A Mor transcription activator family protein from Rhodospirillales presents a chemically mixed site, where aromatic and aliphatic side chains lie among charged ones. Covering nonpolar surface is generally favorable, but stripping water from a charged group is costly unless a partner replaces it. A binder, here a helical minibinder of 64 residues, has to manage both at once.

The target sequence, possibly one domain of the protein: MERHIFKGIPIYDEEAFAILETQFWENRSLILAGLPWLVSELIEWVGLRCALDLIYRHGGRKFYLRNERSDLSEKLGIDVPDQLYQRILQFSDSSGYVEIPSPWGVSERIRRALIWGDYKKGMTREEIRQTYGVSSRALSNIFKGKVMAGDGKRLIGSQ

The starting binder: NFSERIEQLMWRLMDKFLERSESGEERKRRKAIFKERLSRFFRYGIDDEEDVLILLIDFIAELQ

Every structure and outcome here is computed, and nothing is measured in the laboratory. Each step alters the running best, initially the starting binder, and is compared with it.

Q: Binder Leu55, in helix 3, rests against target Ala33. What does L55F do?

A: It underperforms in silico and is dropped. The model cannot place the binder reliably, so there are no new contacts to read. One possibility is that a rigid ring is too bulky for this spot.

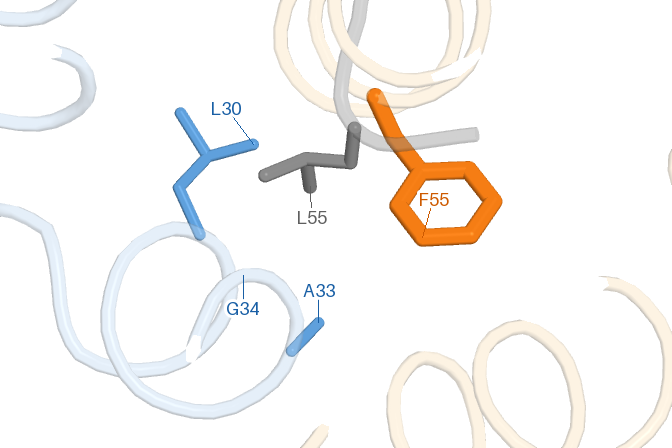
L55F near target Leu30, Ala33 and Gly34, with the old side chain in gray, the new one in orange and target residues in blue. In every panel, a dashed line is a polar contact in that particular model; the text counts only contacts that most of the models share.

Q: Binder Arg12, in helix 1, has no lasting partner on the target, while loop residue Ile46 touches target Ser29 and Ala33. How does R12Q+I46V fare?

A: The pair is predicted to be neutral and is not kept. Gln12 stays off the target, and the shorter Val46 reaches only Ser29. The loop's contact with Ala33 appears dispensable.

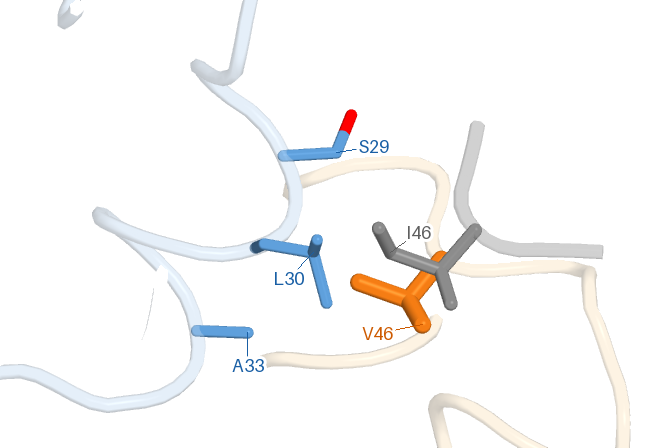
I46V beside target Ser29, Leu30 and Ala33.

Q: Binder Arg5 touches target Ile156, and binder Glu50 touches target Trp116. Binder Tyr44, in helix 2, lies against target Ser29, Leu32 and Ala33 and hydrogen-bonds to target Glu44. What follows from R5L+Y44M+E50D?

A: The set is predicted to be strongly deleterious and is discarded. No trustworthy complex emerges, and with changes on all three helices the loss cannot be traced to any one.

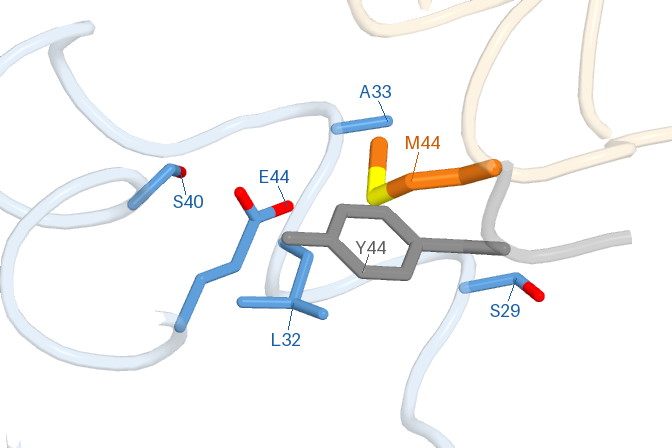
Y44M with target Ser29, Leu32, Ala33, Ser40 and Glu44.

Q: Binder Arg29, in helix 2, grazes target Phe91 and Ser92. Binder Ile54, in helix 3, meets target Trp116 and Gly145. What is the effect of R29L+I54F?

A: The modelled interaction gets stronger, and this becomes the running best. Leu29 settles against Phe91, while Phe54 spans target Arg112, Ala113 and Trp116. Leucine plausibly suits an aromatic face, and the larger ring at 54 may fill space better, but their contributions cannot be separated.

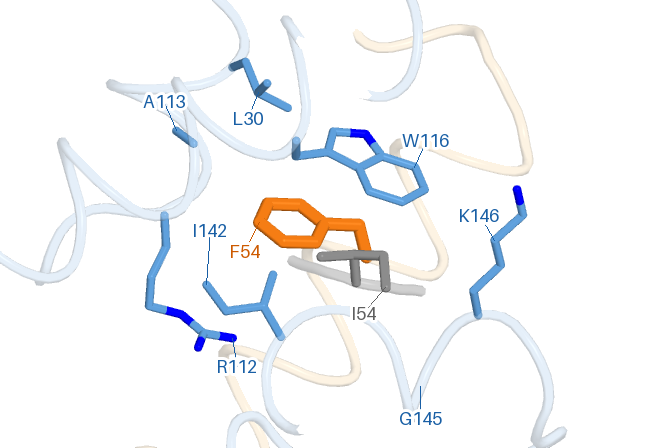
I54F among target residues including Arg112, Ala113, Trp116 and Gly145.

Q: Binder Arg40, in helix 2, hydrogen-bonds to the target backbone at Leu32, Ala33 and Leu35, and binder Phe54 covers the patch around target Trp116. How does R40Q+F54L compare?

A: It is expected to reduce affinity, so both originals stay. Gln40 loses the bond to Ala33 but keeps the others and adds one to target Ser40. Leu54 touches Trp116 and target Lys146 but gives up Arg112 and Ala113. Reduced coverage at 54, the loss of arginine's charge, or both could be responsible.

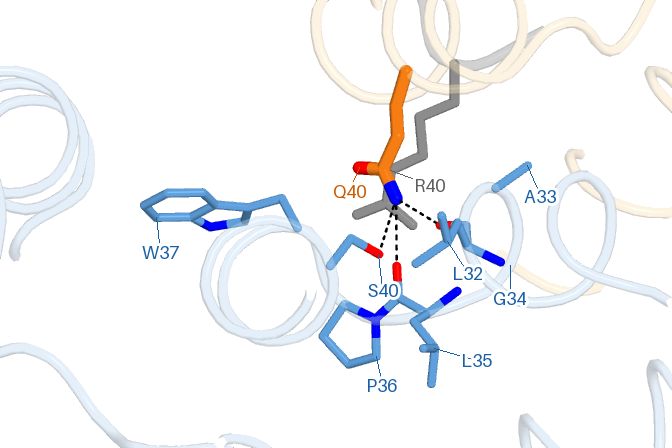
R40Q beside the target stretch from Leu32 to Trp37, and Ser40.

Q: Binder Asp51, in helix 3, touches target Leu30, hydrogen-bonds to target Trp116 and forms a salt bridge with target Lys120. What happens with D51H?

A: This change underperforms badly in silico and is rejected. His51 still touches Leu30 and Trp116, but both polar links vanish, and binder Phe54 loses part of its patch. Binder Glu50 picks up Lys120 without rescuing the design. A compact carboxylate seems able to serve the indole NH and the lysine together, as a bulkier, mostly neutral histidine cannot.

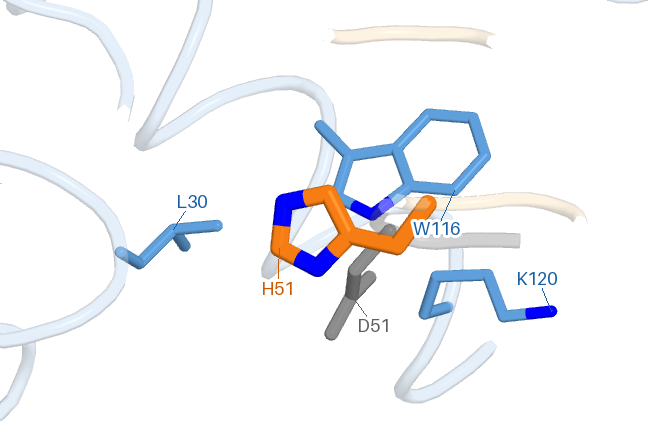
D51H with target Leu30, Trp116 and Lys120.

Q: Binder Phe41, in helix 2, makes no consistent contact with the target. What comes of F41I?

A: It is predicted to be beneficial and is carried forward. Ile41 only brushes target Ala33, so its own contacts explain little. Elsewhere, binder Arg40 gains a hydrogen bond to target Ser40 and binder Glu50 a salt bridge to target Lys120, while some other contacts lapse. The effect may be indirect, through how the binder's helices sit together.

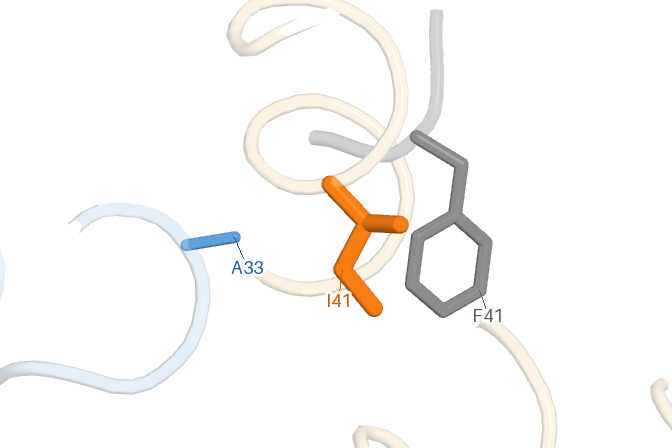
F41I near target Ala33, with the old binder superimposed on the new pose.

Q: Binder Tyr44 touches target Leu32 and Ala33, hydrogen-bonds to target Glu44, and has a backbone hydrogen bond with target Ser29. Binder Ile60 and Leu63, near the C-terminus, are off the interface. How does Y44L+I60Y+L63N do?

A: It outperforms the running best in silico and replaces it. Leu44 gives up Glu44 but keeps the backbone bond and nestles against Ser29, Leu32 and Ala33. Tyr60 reaches target Ile156, and Asn63 finds no partner. The credit cannot be divided, but the tyrosine hydroxyl at 44 appears unnecessary.

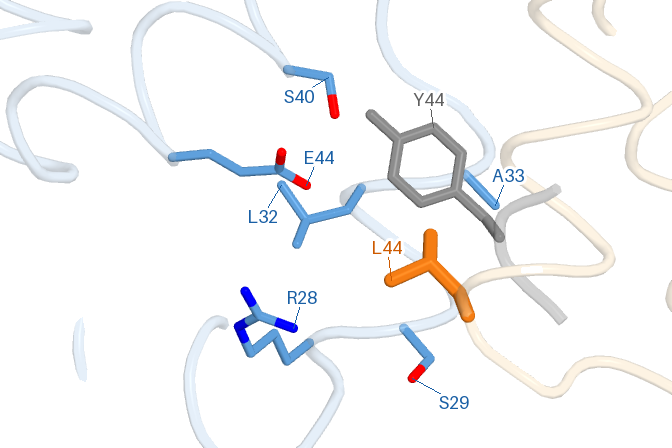
Y44L with target residues including Ser29, Leu32, Ala33 and Glu44.

Q: Binder Glu36, in helix 2, touches target Phe91 and sits near the like-charged target Glu41. Binder Glu50 and Asp51 both engage target Trp116 and Lys120. What does E36V+E50L+D51G do?

A: The modelled interaction gets much weaker, and the set is dropped. No dependable pose is found. Removing both acids from beside Lys120 is a plausible cause, in line with D51H, though glycine may also loosen the helix and Val36 may play a part.

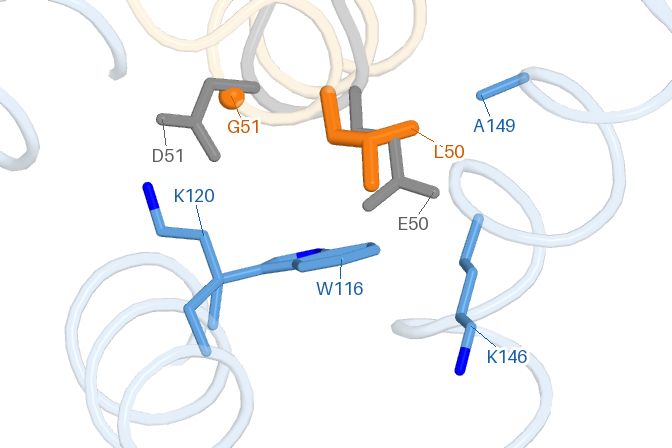
E50L+D51G near target Trp116, Lys120, Lys146 and Ala149.

Q: Binder Ala32, in helix 2, is just within reach of target Phe91. What does A32L bring?

A: Predicted affinity is essentially unchanged, and the alanine stays. Leu32 does lie against target Gln90 and Phe91, while binder Leu9 loses target Leu155. Extra contact here apparently offers no net gain.

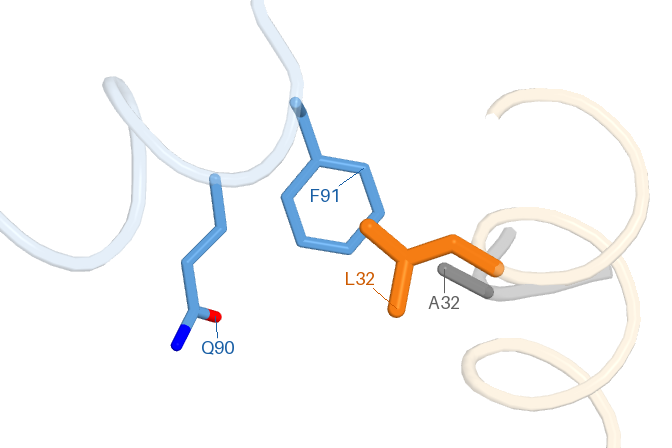
A32L beside target Gln90 and Phe91.

Q: In helix 1, binder Leu13 skims target Leu155 and Ile156, and binder Lys16 skims Ile156. Binder Ile46 touches target Ser29. How does L13V+K16I+I46A fare?

A: It is predicted to be deleterious and is not kept. None of the new residues holds a target contact. Binder Leu44 also loses its backbone bond to Ser29, and binder Glu50 its salt bridge. Alanine may be too small to seat the loop, although the β-branched replacements could equally unsettle helix 1.

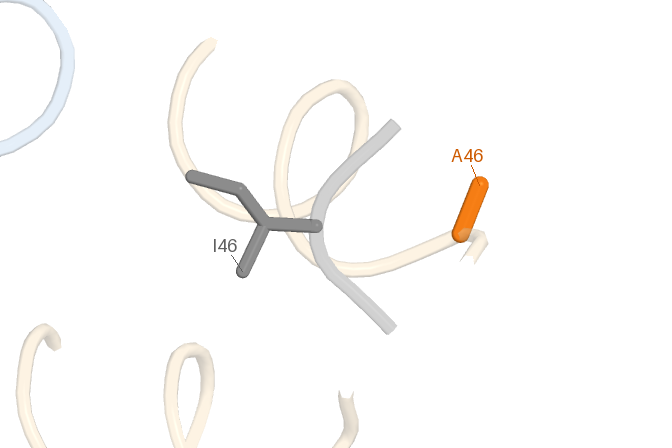
I46A, with the old binder superimposed on the new pose and no target residue near enough to draw.

Q: Binder Leu13 lies at the fringe of the interface, while binder Leu29 and Glu36 both touch target Phe91. What results from L13K+L29I+E36D?

A: A large drop in affinity is expected, and the running best stands. Lys13 and Ile29 have no regular target partner. Asp36 forms a salt bridge with target Arg87, but leaves Phe91 and remains near target Glu41. Uncovering the Phe91 ring is a likely contributor.

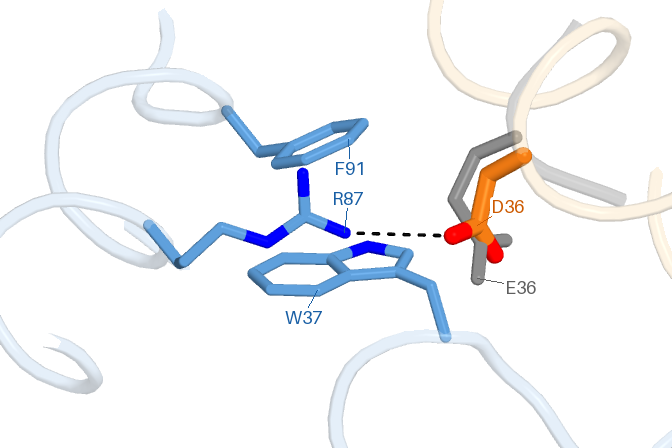
E36D with target Trp37, Arg87 and Phe91.

Q: With binder Leu13 again skimming target Leu155 and Ile156, and binder Glu36 against target Phe91, what about L13D+E36D?

A: This pair underperforms in silico, less severely than the previous step, and is dropped. Asp13 is off the target, while Asp36 pairs with target Arg87 and keeps Phe91. The milder loss hints that Leu29 matters, though position 13 also differs between these steps.

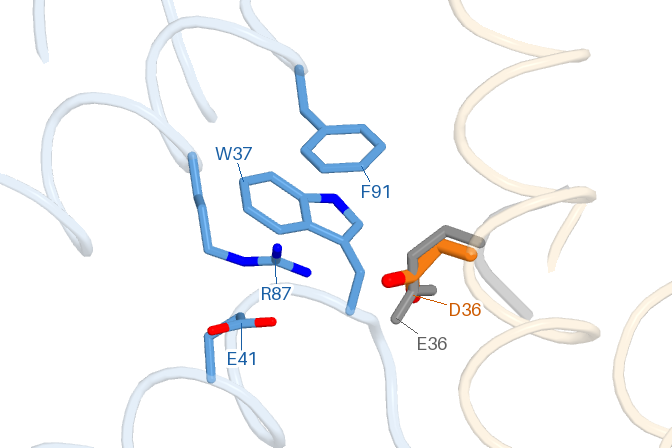
E36D amid target Trp37, Glu41, Arg87 and Phe91.

Q: Binder Ser39, in helix 2, does not engage the target. In helix 3, binder Leu53 touches target Ala149, and binder Asp58 forms salt bridges with target Arg109 and Arg112. What does S39E+L53A+D58E do?

A: It is expected to enhance affinity and becomes the running best. Glu58 keeps both arginines and adds a salt bridge to target Lys146, which binder Phe54 now touches too. Ala53 only grazes the target, and Glu39 stays clear. Glutamate's longer reach into this basic cluster is an attractive explanation, though the smaller residue at 53 may also make room.

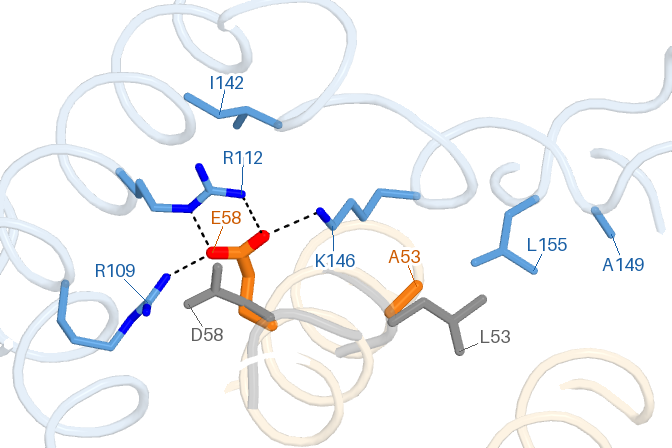
D58E+L53A with target residues including Arg109, Arg112, Lys146 and Ala149.

Q: Binder Leu9 now has no lasting target contact, binder Glu36 touches target Phe91, and binder Ile57, in helix 3, leans on target Lys146. How does L9Y+E36D+I57S compare?

A: The modelled interaction gets weaker, so nothing is carried forward. Tyr9 finds no partner, Ser57 still meets Lys146, and Asp36 again pairs with target Arg87. Binder Arg40, however, loses its hydrogen bonds to target Leu32, Leu35 and Ser40, which may account for the decline. E36D recurs in underperforming designs but is never tested alone.

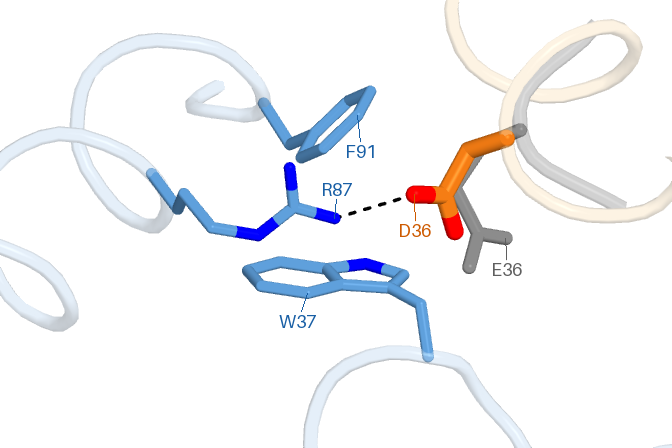
E36D near target Trp37, Arg87 and Phe91.

Q: Along helix 2, binder Glu36 touches target Phe91, binder Arg37 hydrogen-bonds to the target backbone at Ala33 and Leu35, and binder Arg43 pairs with target Glu44. What follows from E36N+R37Y+R43K?

A: The combination is predicted to be deleterious and is set aside. Asn36 and Lys43 disengage, Tyr37 keeps only the bond to Ala33, and binder Leu29 and Ile33 slip off Phe91. Arginine's long, branched hydrogen-bond donor may be hard to replace here, though no single change is isolated.

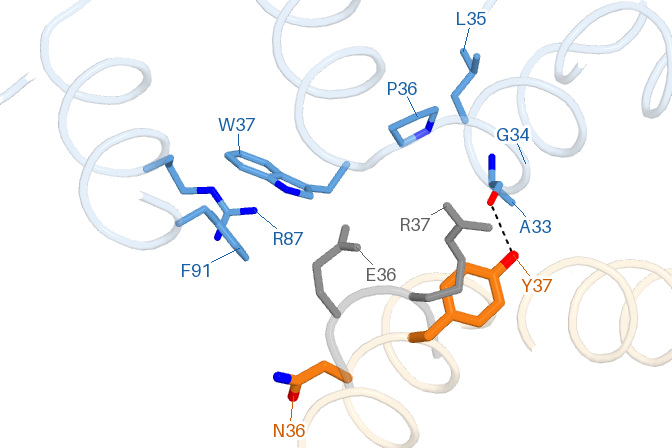
R37Y+E36N with target residues including Ala33, Leu35, Arg87 and Phe91.

Q: Binder Ile33 touches target Phe91, and binder Arg40 hydrogen-bonds to target Leu32, Leu35 and Ser40. Binder Glu50 touches target Trp116 and Val147 and pairs with target Lys120. What does I33R+R40M+E50N do?

A: It underperforms by a wide margin in silico and is rejected. The binder shifts position: Arg33 loses the target, Met40 merely rests on target Ala33, and Asn50 retains only Trp116. Methionine's side chain cannot donate hydrogen bonds and asparagine has no charge, so several anchors probably give way together.

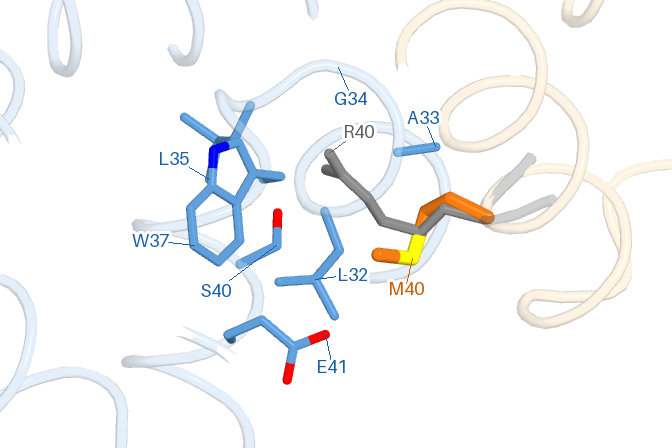
R40M with target residues including Leu32, Ala33, Leu35 and Ser40.

The best design overall carries R29L+I54F, F41I, Y44L+I60Y+L63N and S39E+L53A+D58E. It far outperforms the starting binder in silico, and its interface is modelled with confidence.

Its sequence: NFSERIEQLMWRLMDKFLERSESGEERKLRKAIFKERLERIFRLGIDDEEDVAFLLIEFYAENQ

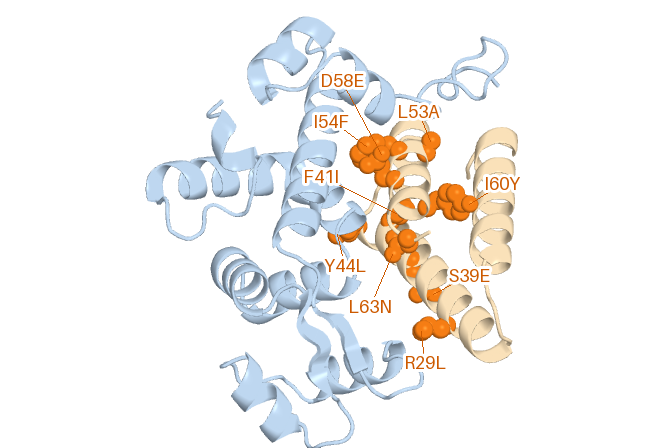
The final complex, with the target in pale blue, the binder in pale orange and side chains that differ from the start as orange spheres.

The predictions favor an interface carried by binder helices 2 and 3. On helix 2, they favor Leu29 and Ile33 against target Phe91, with Glu36 alongside. Arginines at binder positions 37 and 40 hydrogen-bond to the target backbone from Leu32 to Leu35, and binder Arg43 pairs with target Glu44. Leucine at binder position 44 covers target Leu32 and Ala33, with isoleucine preferred to phenylalanine at 41 and isoleucine or valine tolerated at 46.

From the loop through helix 3, they favor acids facing the target's basic residues: binder Asp48, Glu50 and especially Asp51 at Lys120, Glu58 among Arg109, Arg112 and Lys146, and Glu62 at Arg109. Between these groups, binder Phe54 lies against target Ala113 and Trp116, and binder Leu55 against target Leu30 and Ala33.

Single changes argue against histidine at binder position 51 and phenylalanine at 55, and show no predicted gain from leucine at 32. Combined changes argue, less directly, against replacing the helix 2 arginines, uncovering target Phe91, shortening binder Glu36 or removing the acids that face target Lys120.